# Changing a nanobody's interface with a Planctomycetota nucleotidyltransferase

The target, a nucleotidyltransferase (possibly a single domain) from an unclassified Planctomycetota bacterium: MGNTRKNRVSKIQKDIKAEPIVRKLQLHRRQIKKLGVKQLGLFGSAARGNMRKNSDVDVVVKFDKTTYRRYLSLKTLLEDILGRDVDLLTMPSVRGRLKEQVMKDYINVSTY

The starting nanobody: QVQLVESGGGLVQPGGSLRLSCVDSRSLSRYYVTNWYRQAPGKERELVAALLNDGSTYYADSVKGRFTISRDNAKNTVYLQMRDLKPEDTAVYYCNLLLGSRRRGGPWGQGTQVTVSS

This is the structural model for those sequences.
Amino acid sequence: MGNTRKNRVSKIQKDIKAEPIVRKLQLHRRQIKKLGVKQLGLFGSAARGNMRKNSDVDVVVKFDKTTYRRYLSLKTLLEDILGRDVDLLTMPSVRGRLKEQVMKDYINVSTY
Amino acid sequence: QVQLVESGGGLVQPGGSLRLSCVDSRSLSRYYVTNWYRQAPGKERELVAALLNDGSTYYADSVKGRFTISRDNAKNTVYLQMRDLKPEDTAVYYCNLLLGSRRRGGPWGQGTQVTVSS
């Protein structure tokens, strides 16, 4: 009983796959495009498909012109769509060792 | 644990300058948006400036042209350089990272008092 319950809970909540996340974001492409987004991608555990229940979703974005309002609006929109926190990076900030981490698992969600 | 520490406030005359510091011992400010807020007595906390992780900036209209936000990665510090200070700038100033939390701001530090008076 106890081992079965622990295994069942762990198995159910251990991994969230990338495909449902990508699909949700693609369904909202018009709202995302209105914020000046040119490219949107996933990286980290979300992209690997091994994201845990409470993990933030790692997202990288390229805007046509980066502004704080667009950044905050996109972060808020993505969090609303996904029902979880989003760590949002811009592509110009992705350099050096961070670029290696981002690009090794990178999944393109949409180009706009 | 919150690792952000504000400092650099003080008493200055109108037209004076101060540089506020926001020290982030975990070096998270290079990856996340850093916000400066202020709160005057009896007023709501307001966003003053932001530094995005790609170097882009935001300034409230009330401080645009007078305040400059910047980062020194070697010191893990985000600065708010304030020039041409006015009595209206009197407030406690706070820095915060815009992390993955759906709640905006996150944990607040003690802040640093800026008082502009003759």

The site includes a target helix bearing Tyr68, Tyr71 and Lys75, a strand from Asp87 to Thr90, and neighbors such as Asp85 and Ser93. The nanobody meets it mainly through its three binding loops, CDR1 to CDR3. Numbering runs sequentially along each chain, without an antibody scheme. All structures and binding changes reflect a model's assessment of each complex, not measurements. Each mutant is made from, and compared with, the best design so far, called the working design.

Mutant 1. Tyr58Arg, in CDR2, gives a predicted loss. The original ring rests against target Tyr68, whereas the arginine mutant cannot be placed reliably. A flexible, charged side chain may be a poor substitute for that aromatic contact.

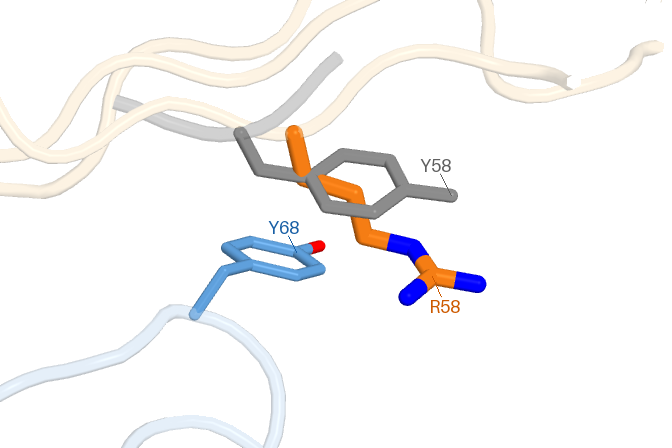
Tyr58Arg beside target Tyr68, with the old side chain gray, the new one orange and target residues blue. In every panel, a dashed line is a polar contact in that particular model; the text follows the consensus of the predictions, so the two can differ.

Mutant 2. With Tyr58Ile, the modelled interface deteriorates sharply. The pose is again uncertain, so no replacement for the Tyr68 contact can be described. Hydrophobic character alone seems insufficient.

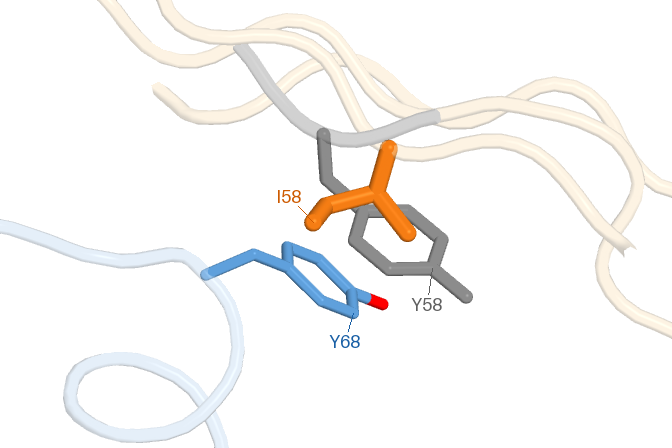
Tyr58Ile beside target Tyr68.

Mutant 3. Ser101Arg, in CDR3, increases predicted affinity and enters the working design. Serine offers only a backbone hydrogen bond to target Asp85. Arginine retains it, lies against Glu79 and forms a salt bridge with Asp80. Its length and positive charge appear well matched to this acidic patch.

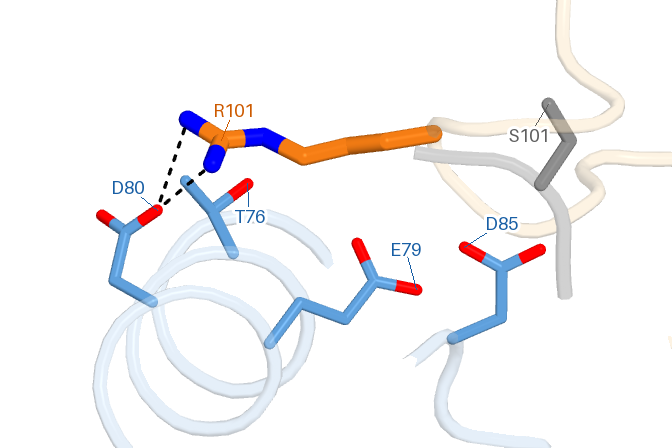
Ser101Arg with target Thr76, Glu79, Asp80 and Asp85.

Mutant 4. Predicted affinity decreases with Gly100Arg, also in CDR3. Glycine grazes target Lys75, Glu79 and Asp85, and arginine merely brushes Lys75 and Asp85. Meanwhile, binder Arg101 loses its packing on Glu79 and its salt bridge to Asp80, and Arg102 loses its backbone bond to Asp85. The added bulk probably displaces these neighbors.

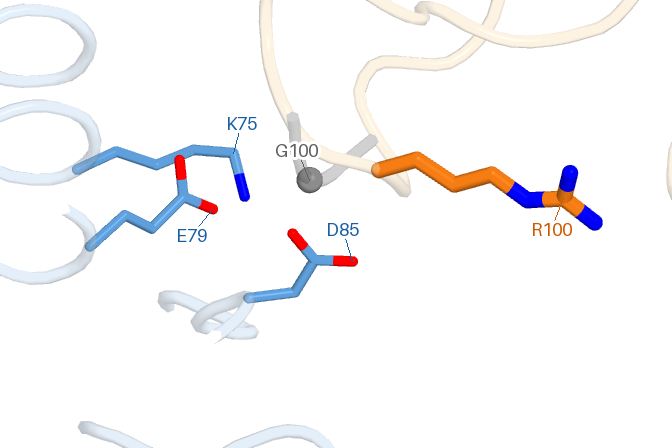
Gly100Arg with target Lys75, Glu79 and Asp85.

Mutant 5. The modelled interface improves with Tyr31Asn and Thr34Val in CDR1, and both are carried forward. Position 31 shifts its contact from target Leu98 to Leu89, while neither residue at 34 steadily touches the target. Binder Tyr32 stops packing against Asp87, but Asn53 gains hydrogen bonds to Ser93 and the Thr90 backbone. CDR2 may sit better as a result, although neither change can be credited alone.

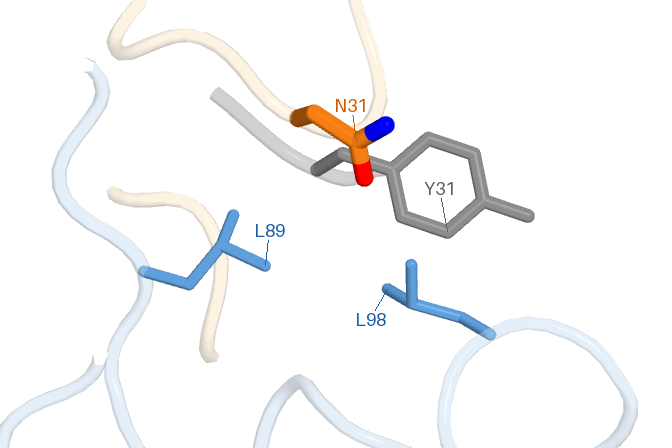
Tyr31Asn with target Leu89 and Leu98.

Mutant 6. Tyr58Leu brings a large predicted loss. As with arginine and isoleucine, the model finds no dependable arrangement. Together, these substitutions suggest that target Tyr68 needs the broad, flat partner that tyrosine supplies.

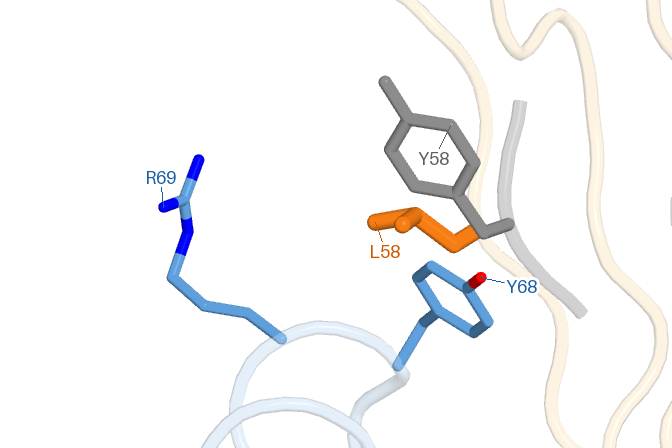
Tyr58Leu with target Tyr68 and Arg69.

Mutant 7. Asn53Asp, in CDR2, produces a large predicted gain and joins the working design. Aspartate gives up asparagine's contacts with target Leu88 and Leu89 but keeps hydrogen bonds to the Thr90 backbone and the Thr90 and Ser93 side chains. A carboxylate is a strong acceptor, which plausibly suits this cluster of donors. Although binder Asp54 loses its bond to Thr90, Arg30 now forms a salt bridge with target Asp87 and packs against target Leu89 and Leu98.

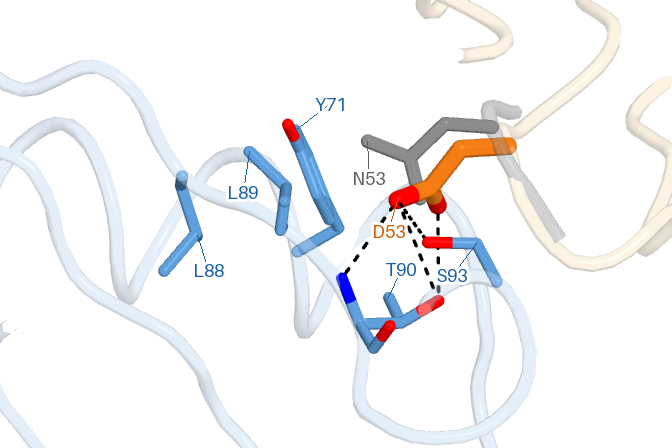
Asn53Asp with target Tyr71, Leu88, Leu89, Thr90 and Ser93.

Mutant 8. Combining Tyr32Asp in CDR1 with Asp53Glu greatly decreases predicted affinity. Position 32 loses only a marginal contact with target Asp87. Glu53 touches Ser93 but makes none of aspartate's hydrogen bonds, and binder Arg30 and Asn35 stop packing on Leu89 and Tyr68, respectively. Glutamate may be too long for the site, though Asp32 could also contribute.

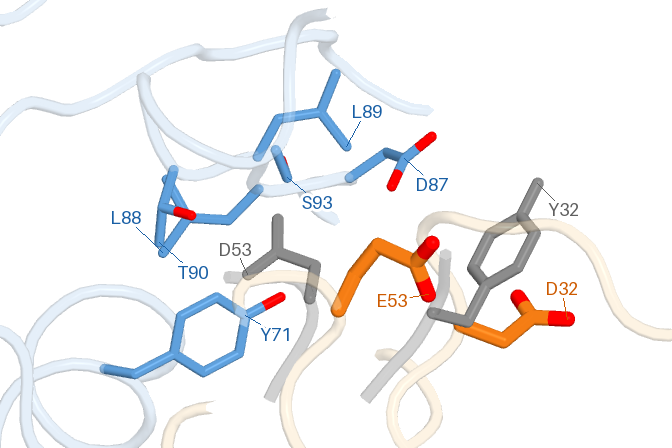
Asp53Glu and Tyr32Asp with target Tyr71, Asp87, Leu88, Leu89, Thr90 and Ser93.

Mutant 9. Under Asp53Ser, the modelled interface deteriorates markedly. Serine only skims target Ser93, and the hydrogen bonds at this position vanish. Binder Asp54 regains its bond to Thr90, evidently without compensating. With mutant 8, this suggests that both aspartate's reach and its charge matter.

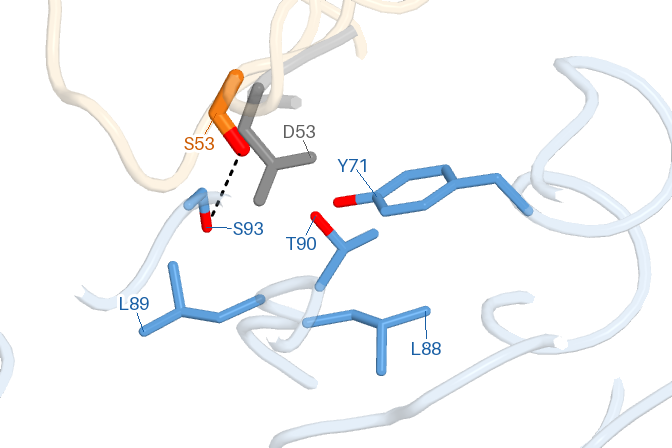
Asp53Ser with target Tyr71, Leu88, Leu89, Thr90 and Ser93.

Mutant 10. A predicted loss follows Ser29Ile in CDR1 together with Arg104Ser in CDR3. Position 29 loses faint contacts with target Leu98 and Gln101, and position 104 loses its salt bridge to Glu79. Binder Arg30 also leaves Asp87, Leu89 and Leu98, perhaps disturbed by its bulkier neighbor. The two changes cannot be separated here.

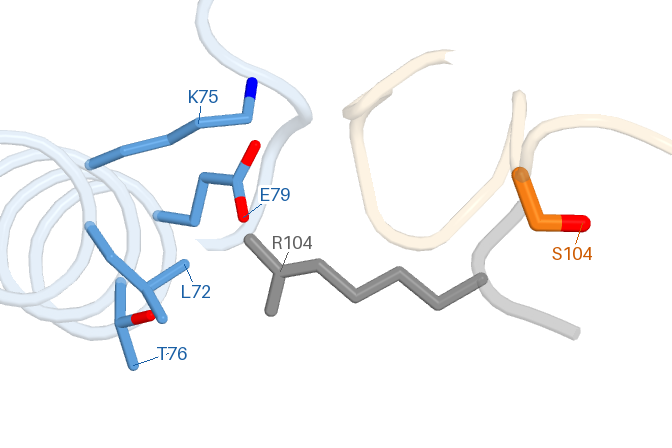
Arg104Ser with target Leu72, Lys75, Thr76 and Glu79.

Mutant 11. Tyr32Phe paired with Ser56Pro in CDR2 causes a steep decrease in predicted affinity. Phe32 loses tyrosine's slight contact with target Asp87, while Pro56 touches Thr66 as serine does. Other contacts shift, with binder Asn35 no longer packing on Tyr68, nor Asp54 on Thr66. Proline may distort the loop, but the contacts do not clearly explain so large an effect.

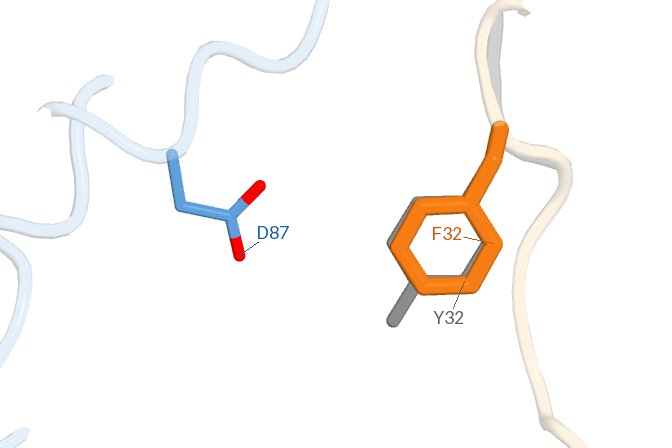
Tyr32Phe beside target Asp87.

Mutant 12. Arg103Lys and Arg104Asn, both in CDR3, leave predicted affinity about the same, and neither is adopted. The salt bridge at 103 moves from target Asp85 to Asp56, and the one from 104 to Glu79 disappears. This end of the loop seems adaptable.

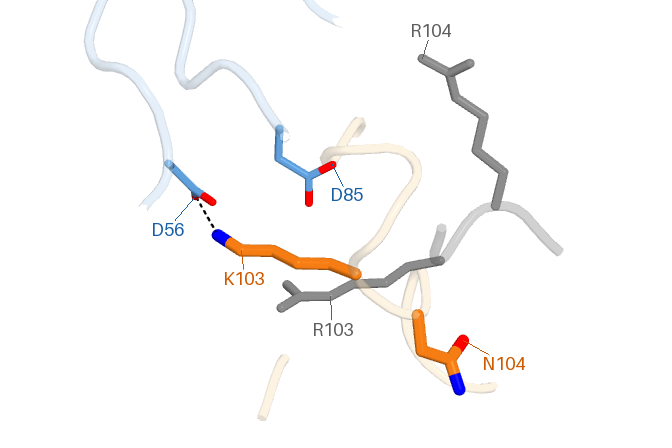
Arg104Asn and Arg103Lys with target Asp56 and Asp85, the old binder laid onto the new pose.

Mutant 13. With Arg104Asp, the modelled interface is essentially no better or worse, so arginine stays. The salt bridge to target Glu79 is lost, as is binder Arg101's backbone bond to that residue. Since even charge reversal is tolerated, the bridge appears dispensable, making Ser29Ile the likelier cause of the loss in mutant 10.

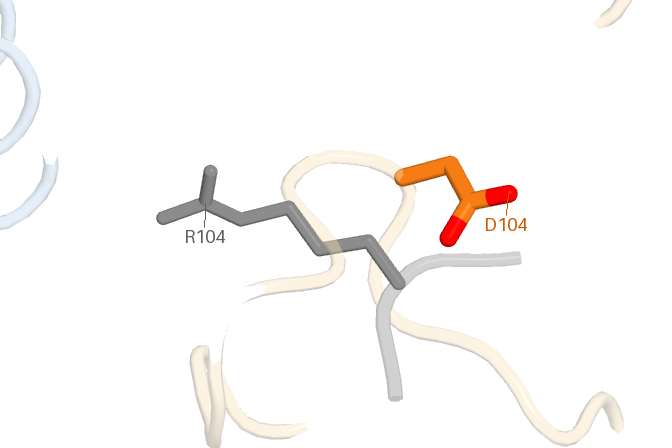
Arg104Asp, the old binder laid onto the new pose, with no target residue close enough to draw.

Mutant 14. Asp53Gln with Gly100Thr gives a large predicted loss. Gln53 abandons target Thr90 and Ser93 to bond with Tyr71 and the Leu88 backbone. Thr100 gains a hydrogen bond to Asp85, but binder Arg30 loses its hold on target Asp87, Leu89 and Leu98. The result fits a need for aspartate at 53, although the threonine may share responsibility.

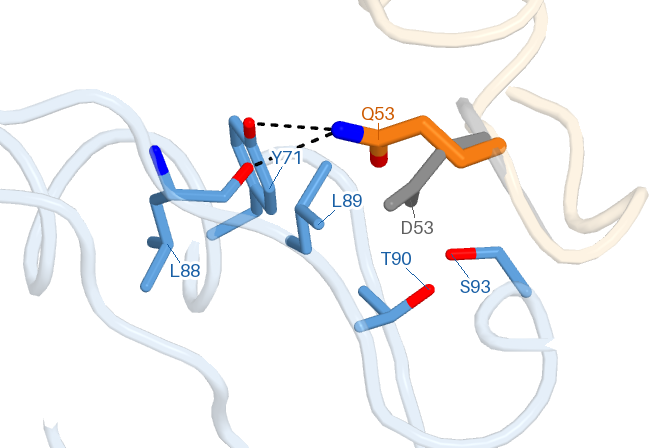
Asp53Gln with target Tyr71, Leu88, Leu89, Thr90 and Ser93.

Mutant 15. Predicted affinity holds steady with Arg102Gln in CDR3, which is not retained. Glutamine loses the salt bridge to target Asp85 but preserves the packing and the backbone hydrogen bond. Those contacts probably matter more than the charge.

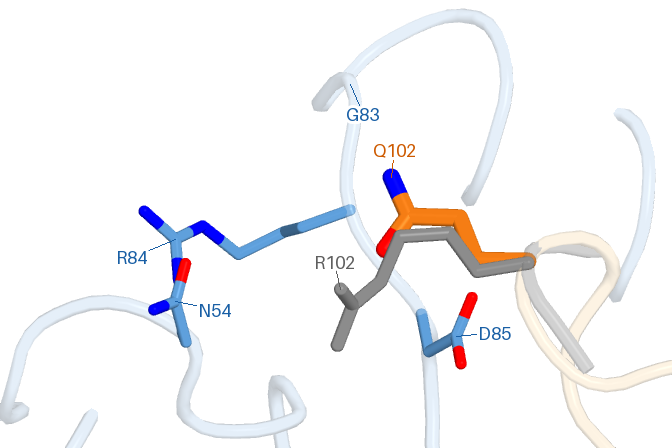
Arg102Gln with target Asn54, Gly83, Arg84 and Asp85.

Mutant 16. Asp54Leu, in CDR2, makes the modelled interface deteriorate severely. Aspartate bonds to target Thr66 and nestles against Thr66, Thr90 and Pro92, whereas leucine touches only Pro92. Binder Arg30 again loses its contacts. A nonpolar side chain cannot accept the threonine's hydrogen bond, which may unsettle the wider interface.

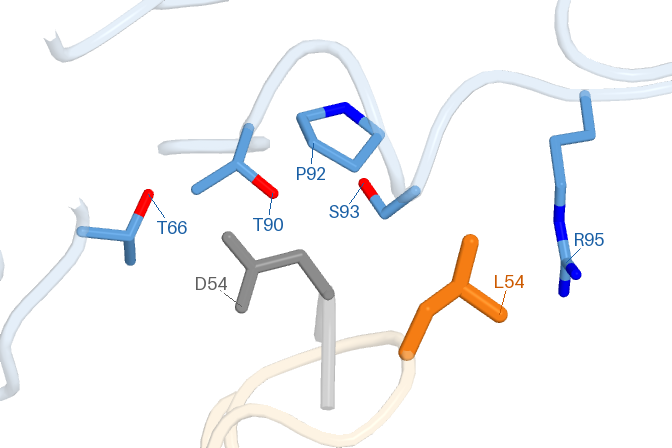
Asp54Leu with target Thr66, Thr90, Pro92, Ser93 and Arg95.

Mutant 17. Leu99Trp, in CDR3, yields no appreciable predicted gain or loss and is set aside. Both side chains only brush target Lys75, so the larger ring finds no new surface. Binder Arg104 loses its salt bridge to Glu79, again at little apparent cost.

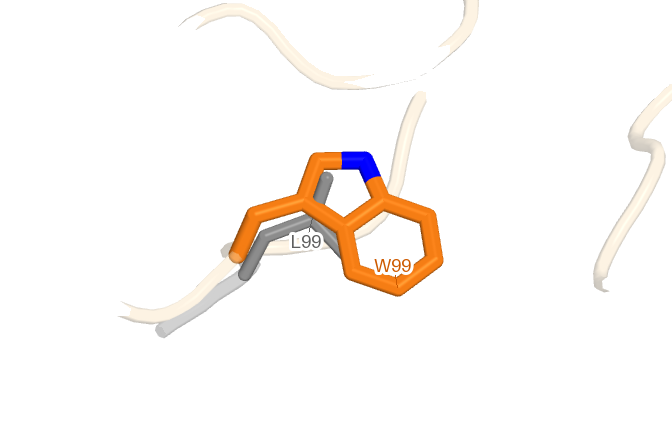
Leu99Trp, the old binder laid onto the new pose, with no target residue near enough to draw.

The best design overall is mutant 7, carrying Tyr31Asn, Thr34Val, Asn53Asp and Ser101Arg. Its interface is confidently modelled and represents a large predicted gain over the start.

Its sequence: QVQLVESGGGLVQPGGSLRLSCVDSRSLSRNYVVNWYRQAPGKERELVAALLDDGSTYYADSVKGRFTISRDNAKNTVYLQMRDLKPEDTAVYYCNLLLGRRRRGGPWGQGTQVTVSS

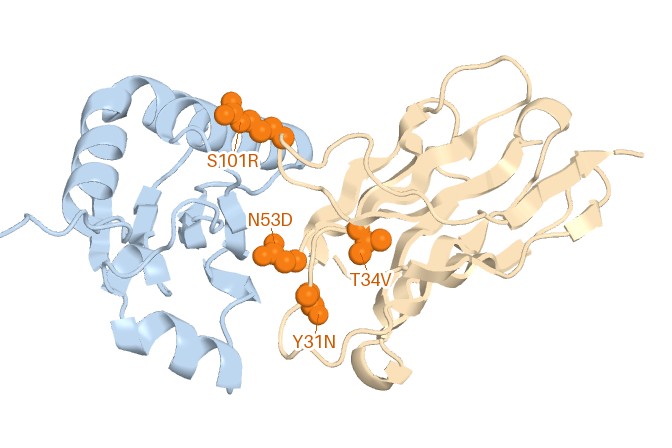
The final complex, with the target pale blue, the binder pale orange and side chains that differ from the start as orange spheres.

For this target, the predictions favor short, acidic side chains in CDR2: Asp53 facing target Thr90 and Ser93, and Asp54 facing Thr66. They favor tyrosine at binder position 58 against target Tyr68, within a hydrophobic patch where binder Val33, Leu47, Ala50, Leu52 and Leu98 cover Tyr68 and Tyr71. In CDR3, the long, positive Arg101 suits target Glu79 and Asp80, with the loop's backbone bonding to Asp85. In CDR1, the Asn31 and Val34 pair is preferred, and Arg30's contacts with target Asp87, Leu89 and Leu98 accompany the best result, though that residue is never changed itself.

The predictions argue against nonaromatic residues at binder position 58, a longer or shorter side chain at 53, leucine at 54 and arginine at 100. Changes at 29, 32 and 56 merit caution, having been tried only in unfavorable pairs. Positions 99 and 102 to 104 appear more tolerant, and a salt bridge there does not by itself bring a predicted gain.